# A minibinder against a Flavobacteriaceae NarL/FixJ response regulator

The target is a Flavobacteriaceae DNA-binding response regulator of the NarL/FixJ family, with REC and HTH domains.

Target sequence: MKKLTKLLIVDDHPMVVRGYEITLEQIQQHYPLDVYSSNDCDDVLLKMNELKDDFFELVLLDINLPGTESKSINDGEDLGMYLRRKFPQTKIIIQTGLNDMQYITNIFNSIKPEGFLIKSDIDEDVLITAVGRVLNNKTYYSERVNNLLSPTNFEDIYIDSYNRKILYHLSLGSKMKDLPNHIPLSLPTIERRKKELKKLLGVPEGGNVELLKMARTKGFI

Starting binder sequence: MSEFAERREEFFQGLLTSDDLAEIDRRVAELRAIREAARRGGASGAELDKEVMKLLFEVIRRF

Modelled complex:
Amino acid sequence: MKKLTKLLIVDDHPMVVRGYEITLEQIQQHYPLDVYSSNDCDDVLLKMNELKDDFFELVLLDINLPGTESKSINDGEDLGMYLRRKFPQTKIIIQTGLNDMQYITNIFNSIKPEGFLIKSDIDEDVLITAVGRVLNNKTYYSERVNNLLSPTNFEDIYIDSYNRKILYHLSLGSKMKDLPNHIPLSLPTIERRKKELKKLLGVPEGGNVELLKMARTKGFI
Amino acid sequence: MSEFAERREEFFQGLLTSDDLAEIDRRVAELRAIREAARRGGASGAELDKEVMKLLFEVIRRF
């Protein structure tokens, strides 16, 4: 029996899954694909476990996927990091909606996906091109993602999870004095980390407004 | 072909509004049949197939 290249589509909207399946049927002559789909994290984990000695060559992952408690996976980003760690042979194409645009840099740095698409930009040709390029060991990023990752806009800045939580809660309008209610750190520690964040983001003399503006510009919020 | 052109707005509106997987699968099966017939139709069939997929992705982008 010939082995086909296994591809998994992960999206919690069945219409997206069915549309991608129809699209990928067109390229079966060039890429003999065995296409699977999942609508939730538990089913992804089940399917990964069922493969035994095989693996999915490629996963098309919706970053907005709801998580599951069974592996401490809280969302699609956590699932992507899990897949990268546990299944290093599996290539990943991320799809994200407009609501997640401010987190593109964080998602890229946490998963290092071979493809990264904005869902509103995906059409038949984009999907086919992205799948084809990634299966040929190349990358494919939507133009808006490329612009954020370009040498003129992208800096290799690491911001750890506590610092990302600080930025996040400040962006929601939280007062500094209230941050210890959301982040398991003392207020003095949070203040020190905020000062470090200002230095990392190039606004050491700025206030919260300047800090948050730079964080958004660089894709951390 | 003419019948589908008149039905296409209703067809894709149904895909956009359906929460029922069985209904989605019925419409997807019909869509596959339409695409297969279109591929047999030469240049005008190829143009229909391209338009069908364009409309499908307009629905997909709503999700």
């Amino acid at each position: 029996m010939k082995k086909l290249t296994k591809l998994l589509i992960v999206d919690d909207h069945p219409m997206v899954v069915r549309g991608y399946e129809i699209t990928l049927e067109q390229i079966q002559q060039h890429y003999p694909l065995d296409v699977y789909s999942s609508n939730d994290c538990d089913d992804v984990l089940l399917k990964m476990n069922e493969l035994k000695d095989d693996f999915f060559e490629l996963v098309l992952l919706d970053i907005n996927l709801p998580g599951t408690e069974s592996k401490s996976i809280n969302d699609g980003e956590d699932l992507g990091m899990y897949l990268r760690r546990k299944f290093p042979q599996t290539k990943i194409i991320i799809q994200t909606g407009l609501n997640d645009m401010q987190y593109i840099t964080n998602i890229f740095n946490s998963i290092k996906p071979e493809g990264f698409l904005i869902k509103s930009d995906i059409d038949e040709d984009v999907l086919i091109t992205a799948v084809g390029r990634v299966l040929n060991n190349k990358t494919y990023y939507s133009e808006r993602v490329n612009n954020l990752l370009s040498p003129t806009n992208f800096e290799d800045i690491y911001i750890d999870s506590y610092n990302r939580k600080i930025l996040y809660h400040l962006s929601l309008g939280s007062k500094m004095k209230d941050l210890p209610n959301h982040i398991p750190l003392s207020l003095p520690t949070i203040e020190r980390r905020k000062k470090e964040l200002k230095k990392l983001l190039g606004v050491p003399e700025g206030g919260n407004v300047e800090l948050l503006k730079m964080a958004r510009t660089k894709g951390f919020i | 072909m003419s019948e589908f052109a008149e039905r296409r707005e209703e067809f894709f509106q149904g895909l956009l509004t359906s929460d029922d997987l069985a209904e989605i699968d019925r419409r997807v099966a019909e869509l596959r049949a339409i695409r297969e017939a279109a591929r047999r139709g030469g240049a005008s069939g190829a143009e229909l197939d391209k338009e069908v997929m364009k409309l499908l992705f307009e629905v997909i982008r709503r999700f």

All structures and binding outcomes here are computational estimates, and none has been measured.

## Helix 3 and the flanking salt bridges

The first variant applies D25S+R61L to the starting binder, the initial incumbent. D25 on helix 2 forms a salt bridge with target R18, while R61 on helix 3 hydrogen-bonds to the backbone of target S120 and I122. The pair is predicted to weaken binding sharply. No reliable pose emerges, plausibly because two polar anchors disappear together.

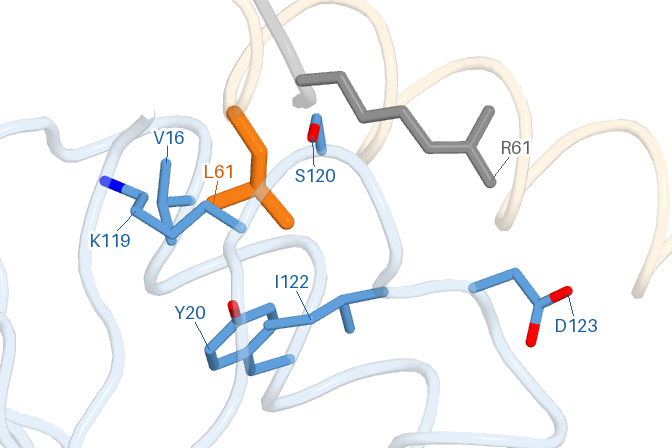
R61L is overlaid on the earlier pose near target S120 and I122, with the old side chain gray, the new one orange and target residues blue. Here and below, any dashes link polar atoms that lie close in one sampled model; the text follows the consensus of the predictions, so the two can differ.

F57S+R61K again changes R61, along with the helix 3 ring that touches target Y20, T23 and I122 through E124. It underperforms badly in silico, and its placement is uncertain. Serine probably leaves that patch uncovered, and lysine may not reproduce arginine's hydrogen bonds.

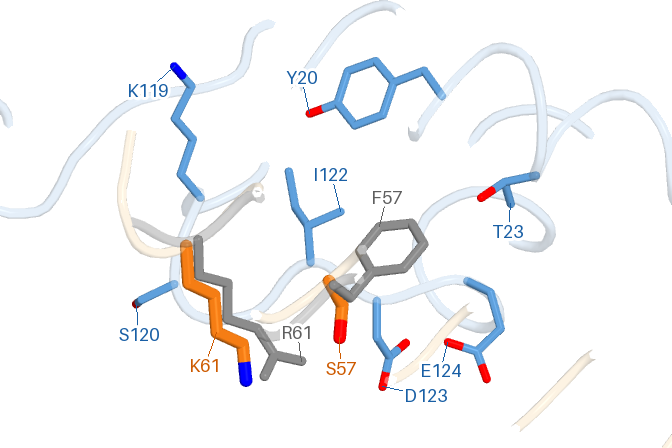
F57S+R61K is shown with target Y20, T23, S120 and I122.

In M53H+F63S, the original helix 3 methionine lies against target I22, T23 and E124, and the terminal phenylalanine against target H13, M15 and V16. A much weaker binder is expected. The complex is poorly defined, perhaps because two hydrophobic contacts turn polar at once.

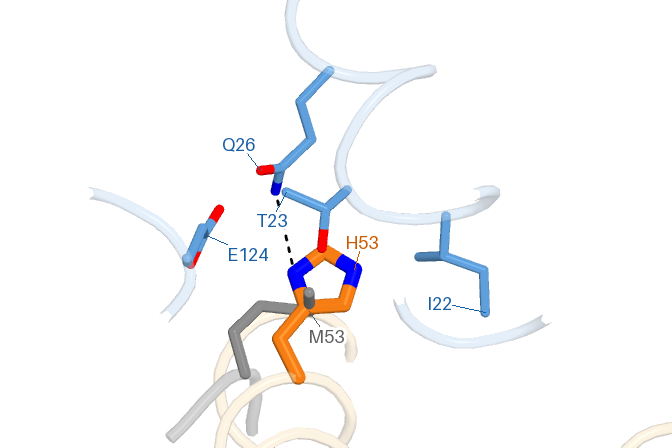
M53H appears beside target I22, T23 and E124.

L15Y+F57H alters a helix 1 leucine touching target M15 and the ring beside target Y20. Predicted binding diminishes greatly, with no dependable pose. Histidine may be too small and polar for the site, although the bulkier tyrosine could also be responsible.

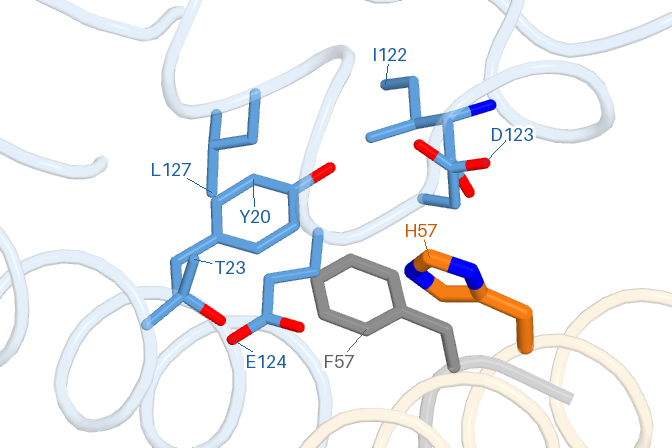
F57H is overlaid on the earlier pose near target Y20, T23 and I122.

Next is R35Y+I60M. R35 on helix 2 touches target I22 and Q26 and pairs with target E124, while I60 on helix 3 rests against target V16 and G19. The edits are expected to hurt. The binding geometry is unresolved, but a lost charge pair or a poorer fit of the longer methionine could contribute.

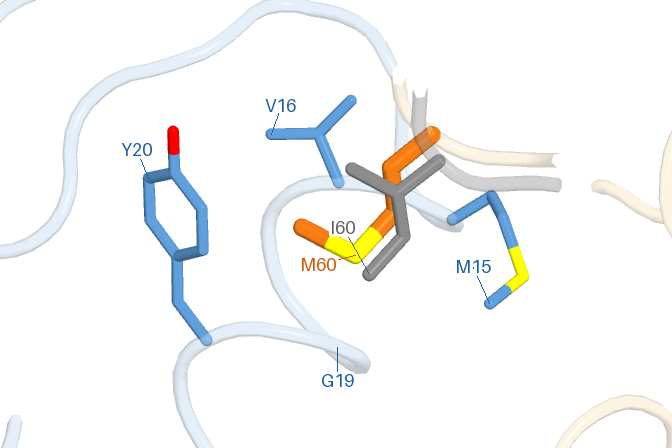
I60M is shown near target V16, G19 and Y20.

R32H+R61Y replaces the helix 2 arginine that touches target I22 and pairs with target E25, plus the arginine bonded to the target backbone. This variant underperforms by a wide margin in silico and cannot be placed reliably. Neither ring is likely to match arginine's combination of reach, charge and hydrogen bonding.

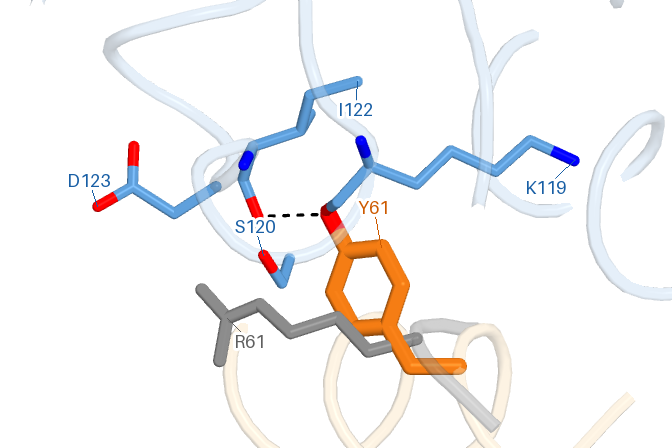
R61Y appears with target K119, S120 and I122.

## The patch from target H13 to R18

L21E+F63L edits a helix 2 leucine touching target P14 and the terminal residue over target H13, M15 and V16. It is predicted to boost binding greatly and becomes the incumbent. Binder E21 keeps the P14 contact and adds a salt bridge to target R18, while L63 retains the phenylalanine's partners.

Elsewhere, binder I24 gains target P14 and M15, and binder L56 gains target M15. Binder V28 and R35 draw away from target I22, and R35 also from target Q26. The added charge pair and smaller terminal side chain may settle the binder toward target M15, but neither edit is tested alone.

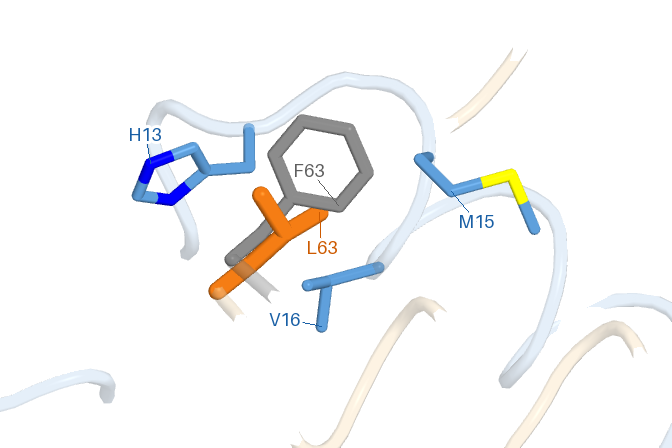
F63L is shown against target H13, M15 and V16.

## Around target I122 and Q26

F57T+R61F changes the ring beside target Y20 and T23, and the arginine that now touches target S120 and bonds to the I122 backbone. The result is expected to be a far weaker binder than the new incumbent. T57 reaches only target D123, F61 meets target K119, and binder L56 shifts from target M15 to I22. Lost aromatic packing and the missing hydrogen bond are likely causes.

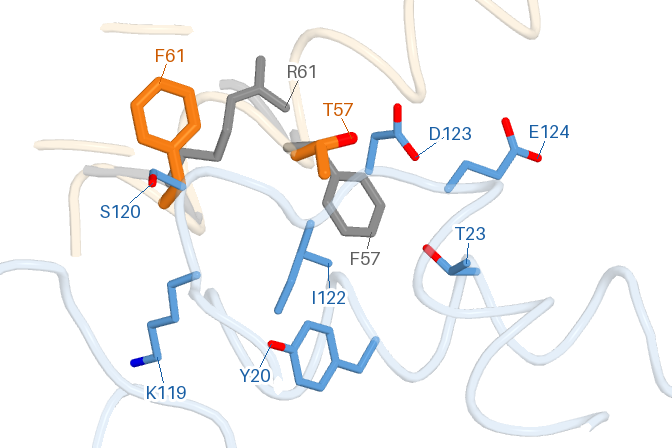
F57T+R61F is shown with target Y20, K119, I122 and D123.

D25L+R61K edits an acidic partner of target R18 and the hydrogen-bond donor to target I122. It is predicted to weaken binding severely, and no trustworthy pose remains. Binder E21 may be unable to stand in for D25, or lysine for arginine.

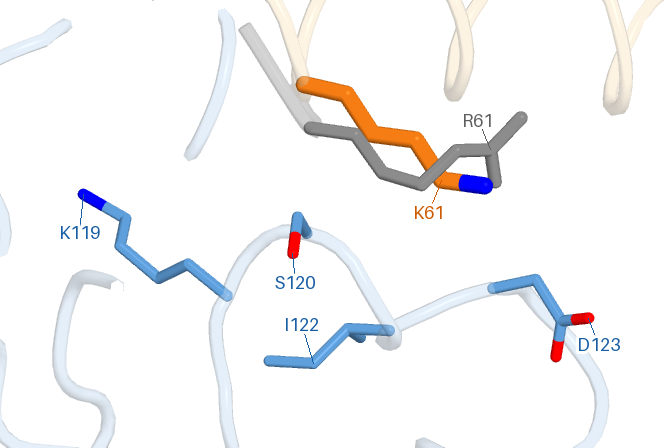
R61K appears near target S120 and I122.

L15R+R61K combines the same lysine edit with a change to the leucine touching target M15. This is expected to hurt greatly, and the contacts are uncertain. A charge beside methionine could be costly, though R61K is common to several steep losses and is also suspect.

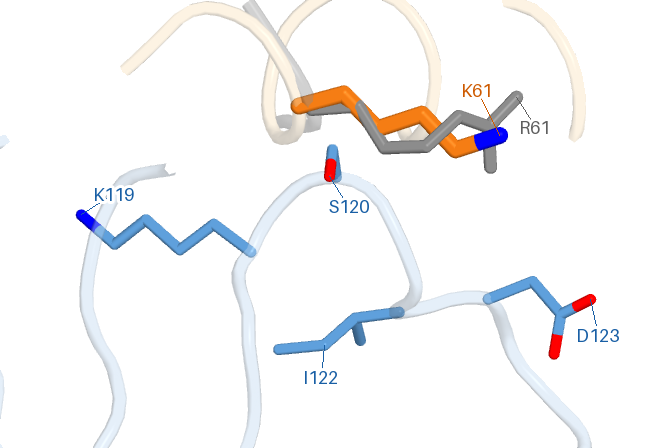
R61K is drawn with target K119, S120, I122 and D123.

In F11W+R35K, F11 on helix 1 has no persistent target contact, and R35 only grazes target I22 and Q26. Predicted binding is essentially unchanged, so the incumbent stays. W11 finds no steady partner and K35 touches target I22, suggesting that both positions are peripheral here.

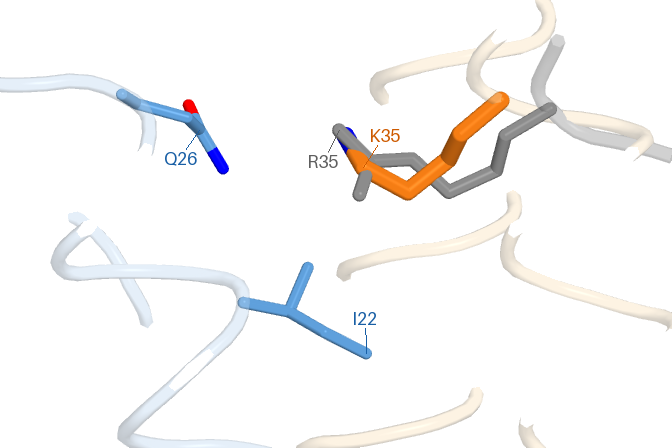
R35K is shown beside target I22 and Q26.

R39M+I60R changes a helix 2 arginine that brushes target Q26 and the isoleucine covering target V16, G19 and Y20. It underperforms heavily in silico, without a settled pose. Forcing a long, charged side chain into the close nonpolar contact at position 60 seems the likelier cause.

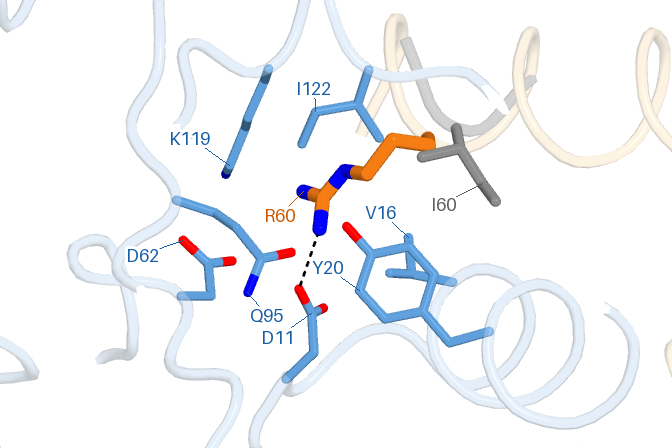
I60R is shown among target V16, Y20, K119 and I122.

## The patch around target T23 and the binder's outer surface

L56I+F57Y edits helix 3 neighbours: L56 touches target M15, and F57 touches target Y20, T23 and I122 through E124. The variant outperforms the incumbent in silico and replaces it. I56 keeps its methionine contact, while Y57 retains the ring's partners and hydrogen-bonds to target T23. Either that bond or the differently branched isoleucine could account for the gain.

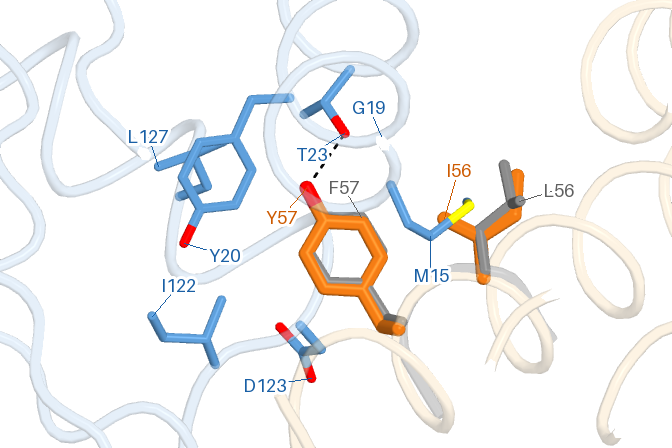
L56I+F57Y is shown with target M15, Y20, T23 and I122.

E47R+Y57F reverses a helix 3 charge with no steady target partner and removes the hydroxyl bonded to target T23. It performs about the same in silico and is not kept. F57 still covers the patch, which suggests that the ring matters more than the hydrogen bond.

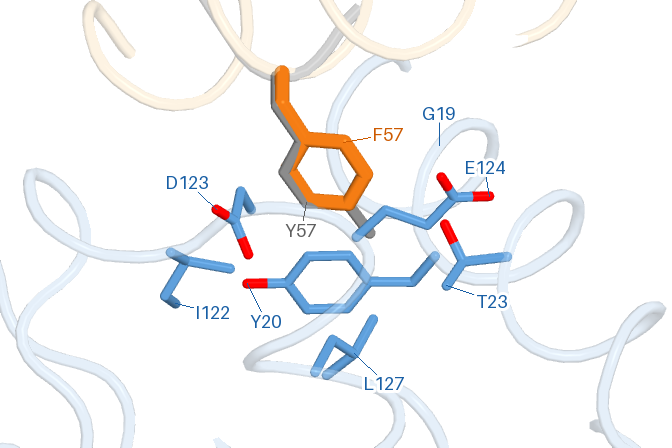
Y57F appears beside target Y20, T23 and I122.

E30R+E47R swaps glutamates on helices 2 and 3, neither in lasting contact with the target. Little change in binding is predicted, and the incumbent holds. Neither arginine gains a stable partner, which probably explains the tolerance.

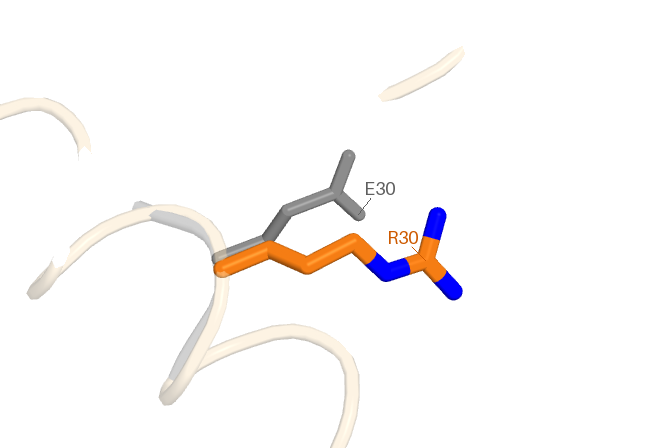
E30R is shown with no target residue close enough to draw.

F11W+Y57F enlarges the noncontacting helix 1 ring and again removes the hydroxyl facing target T23. The combination is predicted to diminish binding. W11 makes no steady contact, and F57 loses target T23 while keeping its other partners. That loss might contribute, but each edit has appeared in a neutral variant, so the cause is unclear.

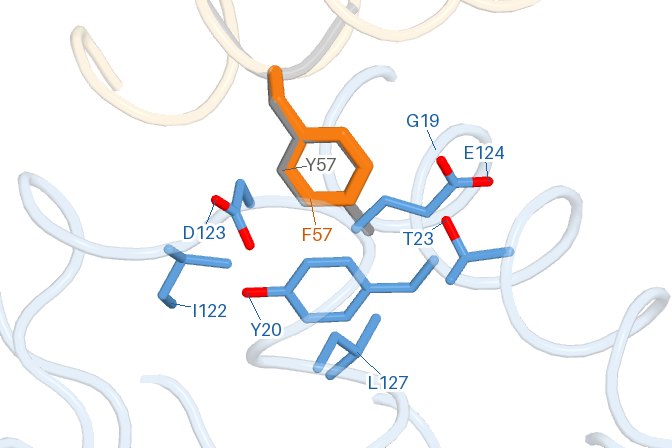
Y57F is drawn with target Y20, T23, D123 and E124.

In V28D+M53Y, the original helix 2 valine lies against target M15 and R18, and the methionine against target I22 and E124. A far weaker binder is expected, with no clear docking arrangement. Burying aspartate may cost more than nearby target R18 repays, and the rigid tyrosine may crowd its site.

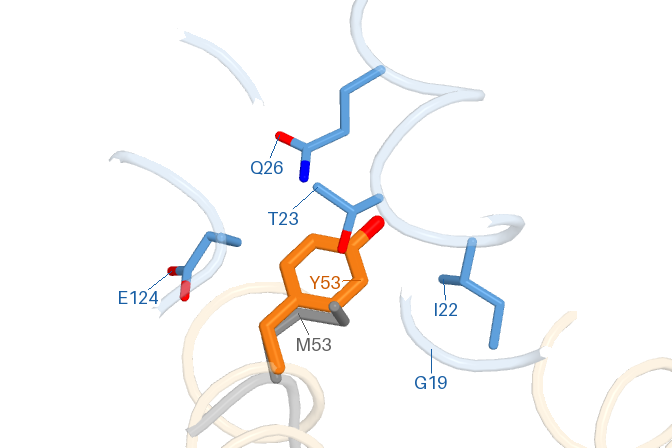
M53Y is shown near target I22, T23, Q26 and E124.

E36A+Y57F trims a helix 2 glutamate that lacks steady target contact and replaces the tyrosine bonded to target T23. It is expected neither to help nor to hurt, so the incumbent remains. A36 has no lasting partner, and F57 makes the same contacts as in F11W+Y57F. Losing target T23 therefore does not by itself explain that variant's decline.

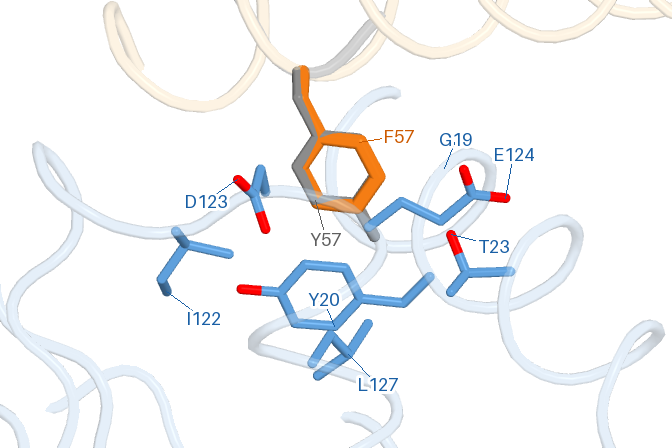
Y57F appears with target Y20, T23, I122 and E124.

## The whole interface

The best design carries L21E+L56I+F57Y+F63L. It is expected to be a much stronger binder than the start, and its interface is modelled with confidence.

Final binder sequence: MSEFAERREEFFQGLLTSDDEAEIDRRVAELRAIREAARRGGASGAELDKEVMKLIYEVIRRL

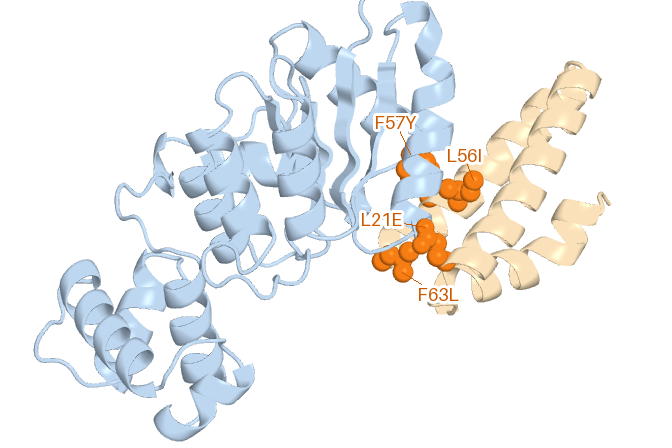
The final complex shows the target in pale blue and the binder in pale orange, with side chains that differ from the start as orange spheres.

The predictions favor a hydrophobic core bordered by polar anchors, although paired edits make each position's role an inference. On helix 3, they favor tyrosine or phenylalanine at 57 against target Y20 and I122, isoleucine at 60 over target V16 and G19, and flexible methionine at 53 beside target I22. Aliphatic side chains at binder positions 15, 24, 28, 56, 59 and 63 surround target M15.

At the rim, the favored design places acids at 21 and 25 against target R18, arginine at 32 against target E25, and arginine at 61 against the backbone of target I122. Every variant replacing binder R61, even with lysine, is predicted to bind far more weakly.

Binder positions 30, 36 and 47 appear tolerant. The predictions argue against small polar residues or histidine at 57, charges at 15, 28 or 60, rings at 53, and giving up the salt bridges at 25 and 32.